Student: The target is holo-[acyl-carrier-protein] synthase from Hydrogenobaculum sp., with this sequence: MLGIDIIKNIRIAKALERFGYHFLNRVYTEYEINLCKMNVECLSGRFAAKEASIKAFSFLSIRRFSFRDFEVVKSKNGIPELRIKDAYINDFLKAQKLKPFISISHEKEFSVAVCYITKEERIC

The starting design is a 92-residue minibinder: SKEEKLDEILEKIAELALDFIEKFGFPPAYFLEVLEQFIEASKENTRKAFRKLVKKLSKEFLEKGIKAMGSKKKAEKAVKEVEKEMMEAVNS

Predicted structure:
């Protein structure tokens, strides 16, 4: 199950400039706001990752998802990772042996992200 | 100041519009498209521009809402209410 999204960073910059925390609080969690602050590239990459995740998770046909159902955290190695806040969705993924992965990339004007949901492989 | 009042009006109608979008499950991509319309209206920053935007958004909400709600009657009622709230804010 695959979702992809691309966005021009300037669209996020303009929304942030005009609406500030009114925009941020509708899209991002407190963790993400504290991590990115006002950094447009950081916010845009996470916006794209959340959109990609919404698209990927729509294949599961469980319910509709919103931006704040997903949280993009930074791992110990600084790698973006997807965290799902809903306990029911986490339980569903465990029961189905599914795991989501994200990747984010930036190029000048754009941020692009993918979300890939695949069968969980145990690596011990 | 007058400009501060107009900025407050814009923020109020934007919040009403975004609350409506979230409540009735419109596509998340539409969220940013709506914000961009408010940014464009803010360049003129007049009550006239805001009334025009409210009417335009209400028409868009109705068209998308019929599909999202599965009922023309329910969509018309919901859109009429949010349009009334947004217009009251513009005229405040």
């Amino acid at each position: 199950m695959l979702g992809i999204d691309i966005i021009k960073n300037i669209r996020i910059a303009k929304a942030l400039e005009r609406f500030g925390y009114h925009f941020l609080n509708r899209v991002y969690t407190e963790y993400e706001i504290n991590l990115c602050k006002m950094n447009v590239e950081c916010l845009s990459g996470r916006f794209a990752a959340k959109e990609a995740s919404i698209k990927a998770f729509s294949f599961l046909s469980i319910r509709r998802f919103s931006f704040r159902d997903f949280e993009v955290v930074k791992s110990k190695n600084g790698i973006p990772e997807l965290r799902i806040k809903d306990a029911y969705i986490n339980d569903f993924l465990k029961a189905q042996k599914l795991k989501p992965f994200i990747s984010i990339s930036h190029e000048k004007e754009f941020s692009v992200a993918v979300c890939y949901i695949t069968k969980e492989e145990r690596i011990c | 100041s007058k400009e501060e009042k107009l900025d407050e009006i814009l923020e109020k109608i934007a919040e009403l519009a975004l609350d409506f979008i979230e409540k009735f499950g419109f596509p998340p991509a539409y969220f940013l498209e709506v914000l961009e319309q408010f940014i464009e209206a803010s360049k003129e920053n007049t009550r006239k521009a805001f009334r025009k935007l409210v009417k335009k958004l209400s028409k868009e909400f109705l068209e998308k809402g019929i599909k999202a709600m599965g009922s023309k009657k329910k969509a018309e009622k919901a859109v009429k209410e949010v349009e009334k709230e947004m217009m009251e804010a513009v005229n405040s």

Where do they meet?

Tutor: Every structure and outcome here comes from computation rather than measurement. The site is mostly helical, with the target's Phe19, Phe23, Phe47, Ile54 and Phe67 offering hydrophobic surface to the binder's second helix. Target arginines supply polar contacts: Arg26 pairs with binder Asp19 and Glu22, Arg11 pairs with binder Glu36, and Arg18 and Arg64 accept no hydrogen bonds through their side chains but can donate them.

Student: The first candidate has L35F and F38A, in the binder's second helix. How does it fare?

Tutor: It outperforms the start in silico and becomes the template, the best design so far, on which further mutations are made. Binder Phe35 touches target Phe19 and Phe23, as leucine did, and Ala38 still reaches Phe19. Binder Leu10 and Glu11 now meet Phe19 too, while Phe31 loses target Phe23 and Val27. Relocating the bulky ring may let the first helix settle closer, though neither mutation can be credited alone.

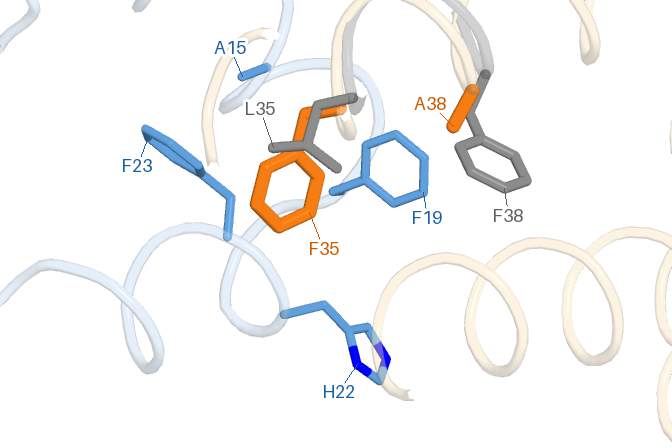
L35F and F38A beside target Ala15, Phe19, His22 and Phe23, with old side chains gray, new ones orange and target residues blue. Here and below, any dashes link polar atoms that lie close in one sampled model; the text counts only contacts that most of the models share.

Student: What about D7E and E11L in the first helix, with F31Q in the second?

Tutor: The combination is predicted to be advantageous, and all three join the template. Binder Glu7 keeps the aspartate's salt bridge to target Arg18. Leu11 gives up a hydrogen bond to target His22 but still lies against it and Phe19, where a nonpolar side chain plausibly suits the rings better than a charge. Gln31 retains target Phe67 but draws back from Arg26. Their separate contributions are unknown.

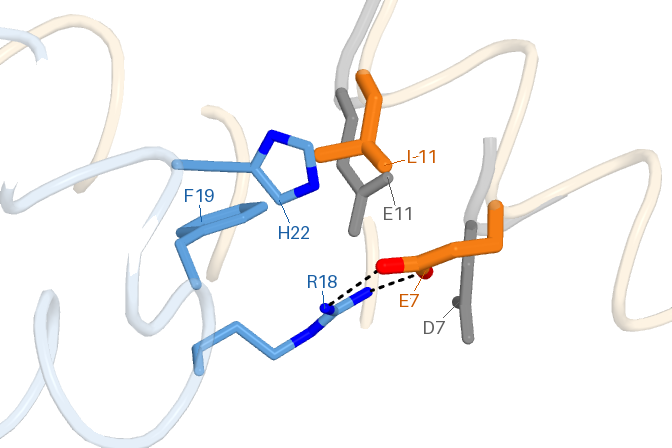
E11L and D7E with target Arg18, Phe19 and His22.

Student: And L10D in the first helix, with I39Y in the second?

Tutor: That candidate is far less likely to bind, by the model, so the template stays. Binder Asp10 forms a salt bridge with target Arg18, but Glu7 loses its own. Tyr39 keeps target Lys14 and Arg18 while dropping the isoleucine's contact with Phe19. That target ring thus loses one hydrophobic neighbor and sees another turn charged, a possible cause of the decline.

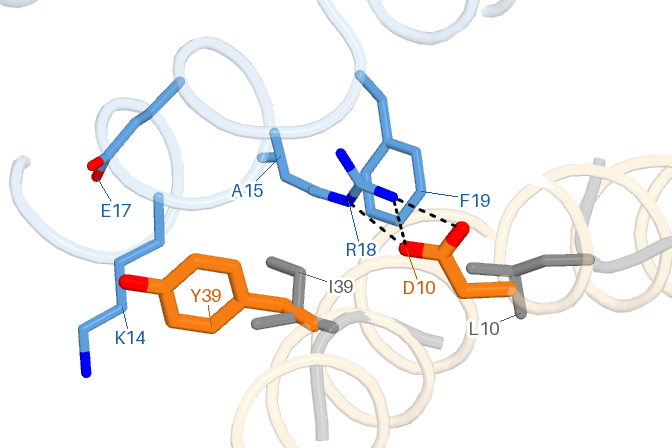
I39Y and L10D among target Lys14, Ala15, Glu17, Arg18 and Phe19.

Student: What does F26L do, in the loop between those helices?

Tutor: It is predicted to be tolerated, with no real gain, and is not kept. Binder Phe26 has no lasting contact with the target, and leucine only grazes target Arg64. Some backbone hydrogen bonds shift elsewhere, but this side chain seems peripheral.

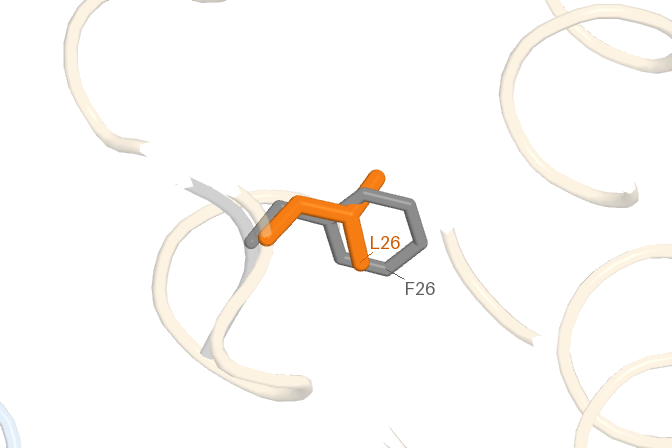
F26L in the binder's loop, with no target residue near enough to draw.

Student: How about F24Y, at the end of the first helix?

Tutor: It underperforms the template by a wide margin in silico and is dropped. Either ring merely brushes target Arg64. Elsewhere, binder Leu11 loses target Phe19, Phe35 loses target His22, and Ala29 loses its backbone hydrogen bond to target Glu51. The added hydroxyl might disturb how the binder sits, but the local contacts don't explain so large an effect.

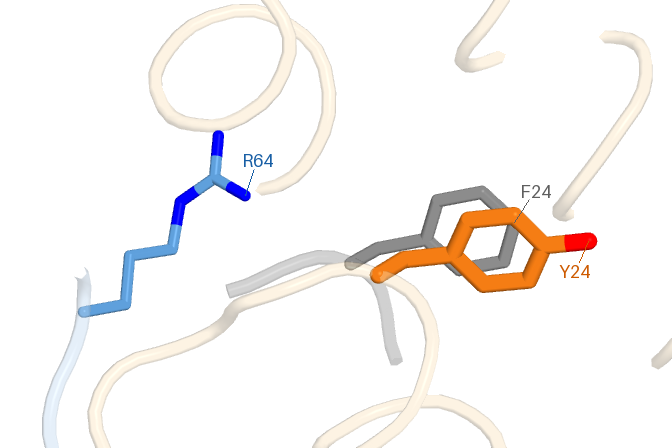
F24Y next to target Arg64.

Student: E88K reverses a charge in the fourth helix. Does that matter?

Tutor: By the model, this candidate is about as likely to bind as the template, which is unchanged. Neither glutamate nor lysine makes steady contact with the target, presumably why the charge matters little.

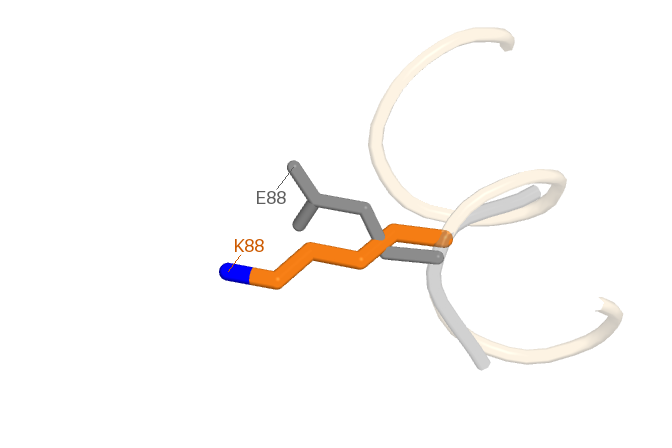
E88K on the binder's fourth helix, with no target residue within drawing range.

Student: What happens with L11I and, early in the second helix, A29R?

Tutor: The pair performs on a par with the template in silico and is not adopted. Binder Ile11 touches target Phe19 and His22, like leucine. Arg29 keeps the backbone hydrogen bond to target Glu51 and adds salt bridges to Glu51 and Asp5, but it also approaches the target's positive Arg11 and Lys55. Attraction and repulsion may roughly cancel.

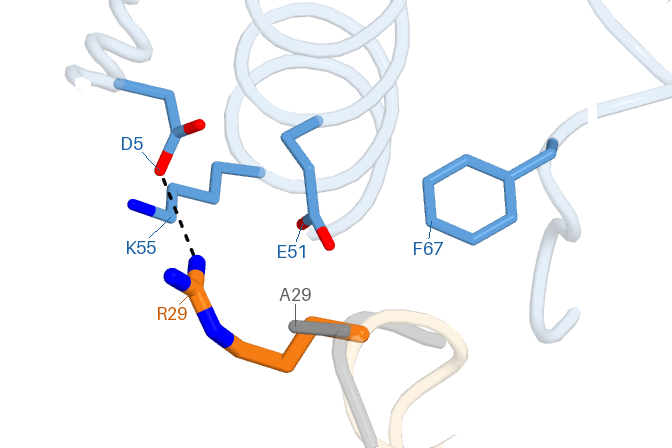
A29R with target Asp5, Glu51, Lys55 and Phe67.

Student: And Q31W, in the second helix?

Tutor: It is predicted to be damaging, so glutamine stays. Tryptophan adds target Arg26 and Val27 to the existing Phe67 contact. However, binder Leu18 loses its backbone hydrogen bond with Arg26, and binder Phe35 loses target His22. The large ring may gain its contacts by displacing its neighbors.

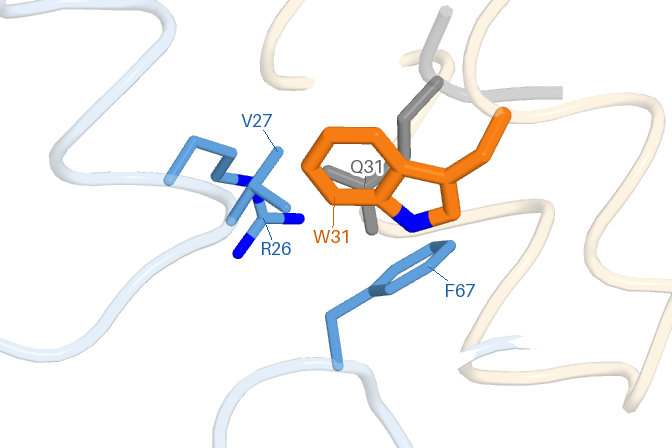
Q31W beside target Arg26, Val27 and Phe67.

Student: What of A14L, in the first helix?

Tutor: This candidate is more likely to bind, by the model, and becomes the template. Binder Ala14 has no steady target partner, whereas leucine reaches target Phe19, probably filling out the hydrophobic cover around that ring. Binder Phe24 and Ala68 also gain backbone hydrogen bonds with target Arg64, while the one between binder Leu18 and target Arg26 goes.

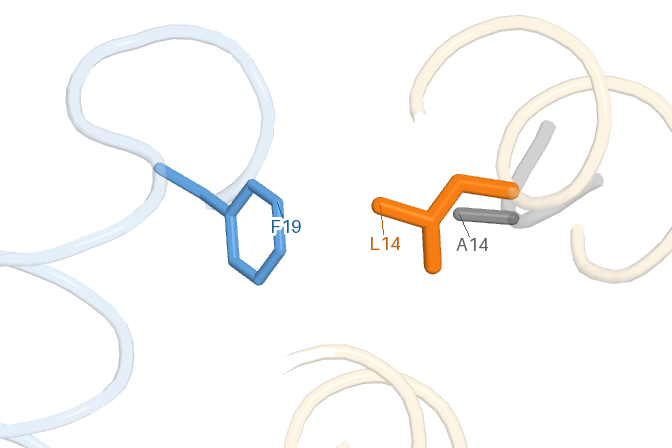
A14L with target Phe19.

Student: How does Q31R compare with that template?

Tutor: It underperforms in silico and is set aside. Binder Gln31 now only skims target Arg26 and Phe67, and arginine skims Phe67 alone. Binder Pro28 loses Phe67 and Phe35 loses target His22, although other contacts appear. Tryptophan and arginine are both larger than glutamine, which suggests limited room here.

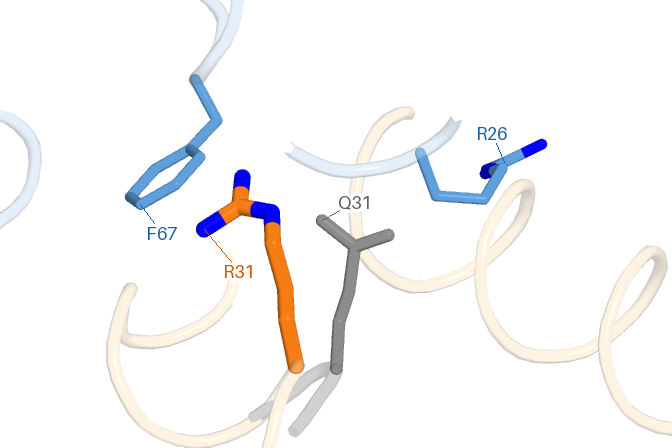
Q31R near target Arg26 and Phe67.

Student: E36D shortens an acid in the second helix. What follows?

Tutor: The mutation is predicted to be tolerated, but brings no advantage, so the template keeps Glu36. Both acids form the salt bridge to target Arg11, suggesting that the exact length matters little while the charge remains.

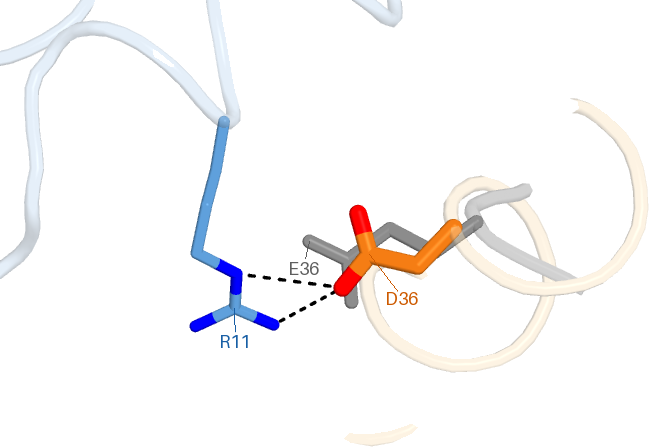
E36D with target Arg11.

Student: What about F24D, P28V and A29R, flanking the binder's loop?

Tutor: Together they are predicted to be severely damaging, and none is kept. In the template, Phe24 has a backbone hydrogen bond with target Arg64, Pro28 rests against target Ile54 and Phe67, and Ala29 meets target Glu51. The candidate cannot be placed reliably, so its contacts are unknown. Losing an aromatic ring and a rigid proline might reshape the turn, but no single mutation can be blamed.

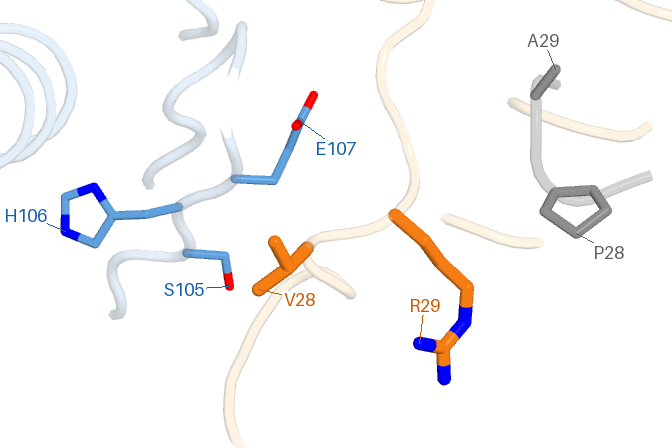
P28V and A29R, with the old binder overlaid on the new pose near target Ser105, His106 and Glu107.

Student: And E22R, in the first helix?

Tutor: By the model, it makes the design less likely to bind, and the template stands. Binder Glu22 forms a salt bridge with target Arg26, whereas arginine puts a like charge beside it, so repulsion is the probable cause. The backbone hydrogen bonds linking binder Phe24 and Ala68 to target Arg64 also disappear.

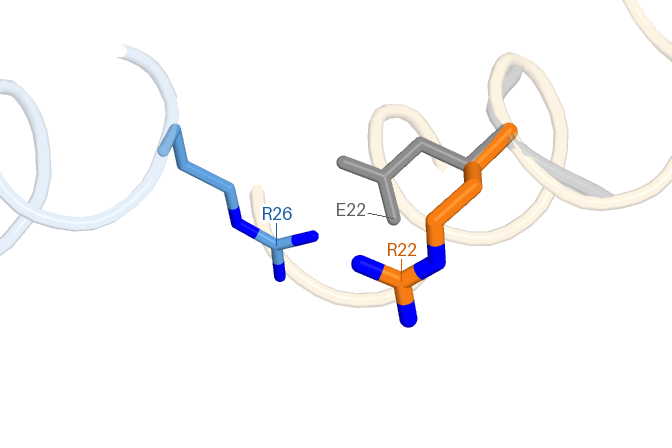
E22R beside target Arg26.

Student: What do G25E in the loop and P28I and E36Y in the second helix do together?

Tutor: They greatly underperform the template in silico and are discarded. Each replaces an interface residue: binder Gly25 has a backbone hydrogen bond with target Arg64, Pro28 meets target Ile54 and Phe67, and Glu36 pairs with target Arg11. No dependable arrangement of the complex emerges. Tyrosine cannot keep the salt bridge, and replacing glycine and proline may distort the turn, but the causes cannot be separated.

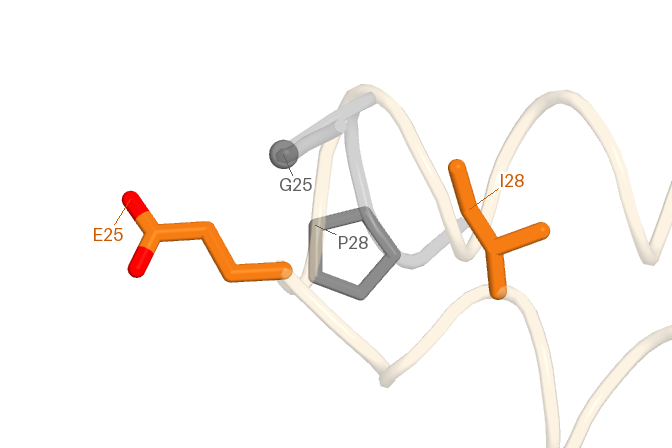
P28I and G25E, with the old binder overlaid on the new pose and no target residue close enough to draw.

Student: Which design comes out best overall?

Tutor: The template carrying D7E, E11L, A14L, F31Q, L35F and F38A. It is far more likely to bind than the start, by the model, and its interface is predicted with confidence. Its sequence is: SKEEKLEEILLKILELALDFIEKFGFPPAYQLEVFEQAIEASKENTRKAFRKLVKKLSKEFLEKGIKAMGSKKKAEKAVKEVEKEMMEAVNS

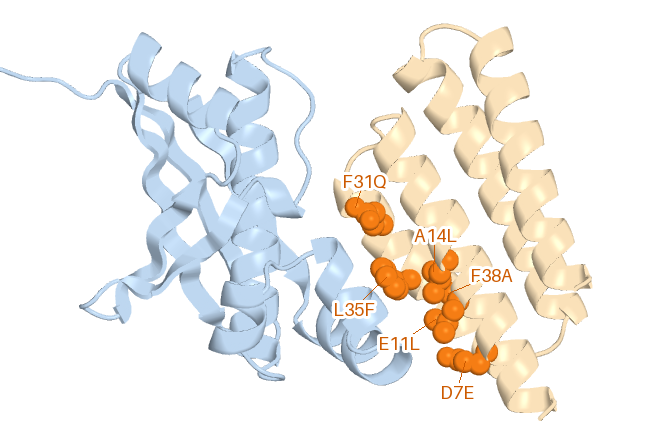
The final complex, with the target pale blue, the binder pale orange and side chains that differ from the start as orange spheres.

Student: So what does this target want from a binder?

Tutor: The predictions favor hydrophobic cover around target Phe19, supplied by binder Leu10, Leu11, Leu14, Phe35, a small Ala38 and Ile39, with only Leu14's benefit shown in isolation. Binder Leu32 extends that surface to target Phe23 and Phe47, and Pro28 to target Ile54 and Phe67. They also favor acids facing the target's arginines: binder position 7 for Arg18, 19 and 22 for Arg26, and 36 for Arg11, where either acid serves.

Around the binder's turn, they support keeping Phe24 and, less certainly, Gly25 and Pro28. They weigh against tyrosine at 24, large side chains at 31, a positive charge at 22, and aspartate at 10 combined with tyrosine at 39.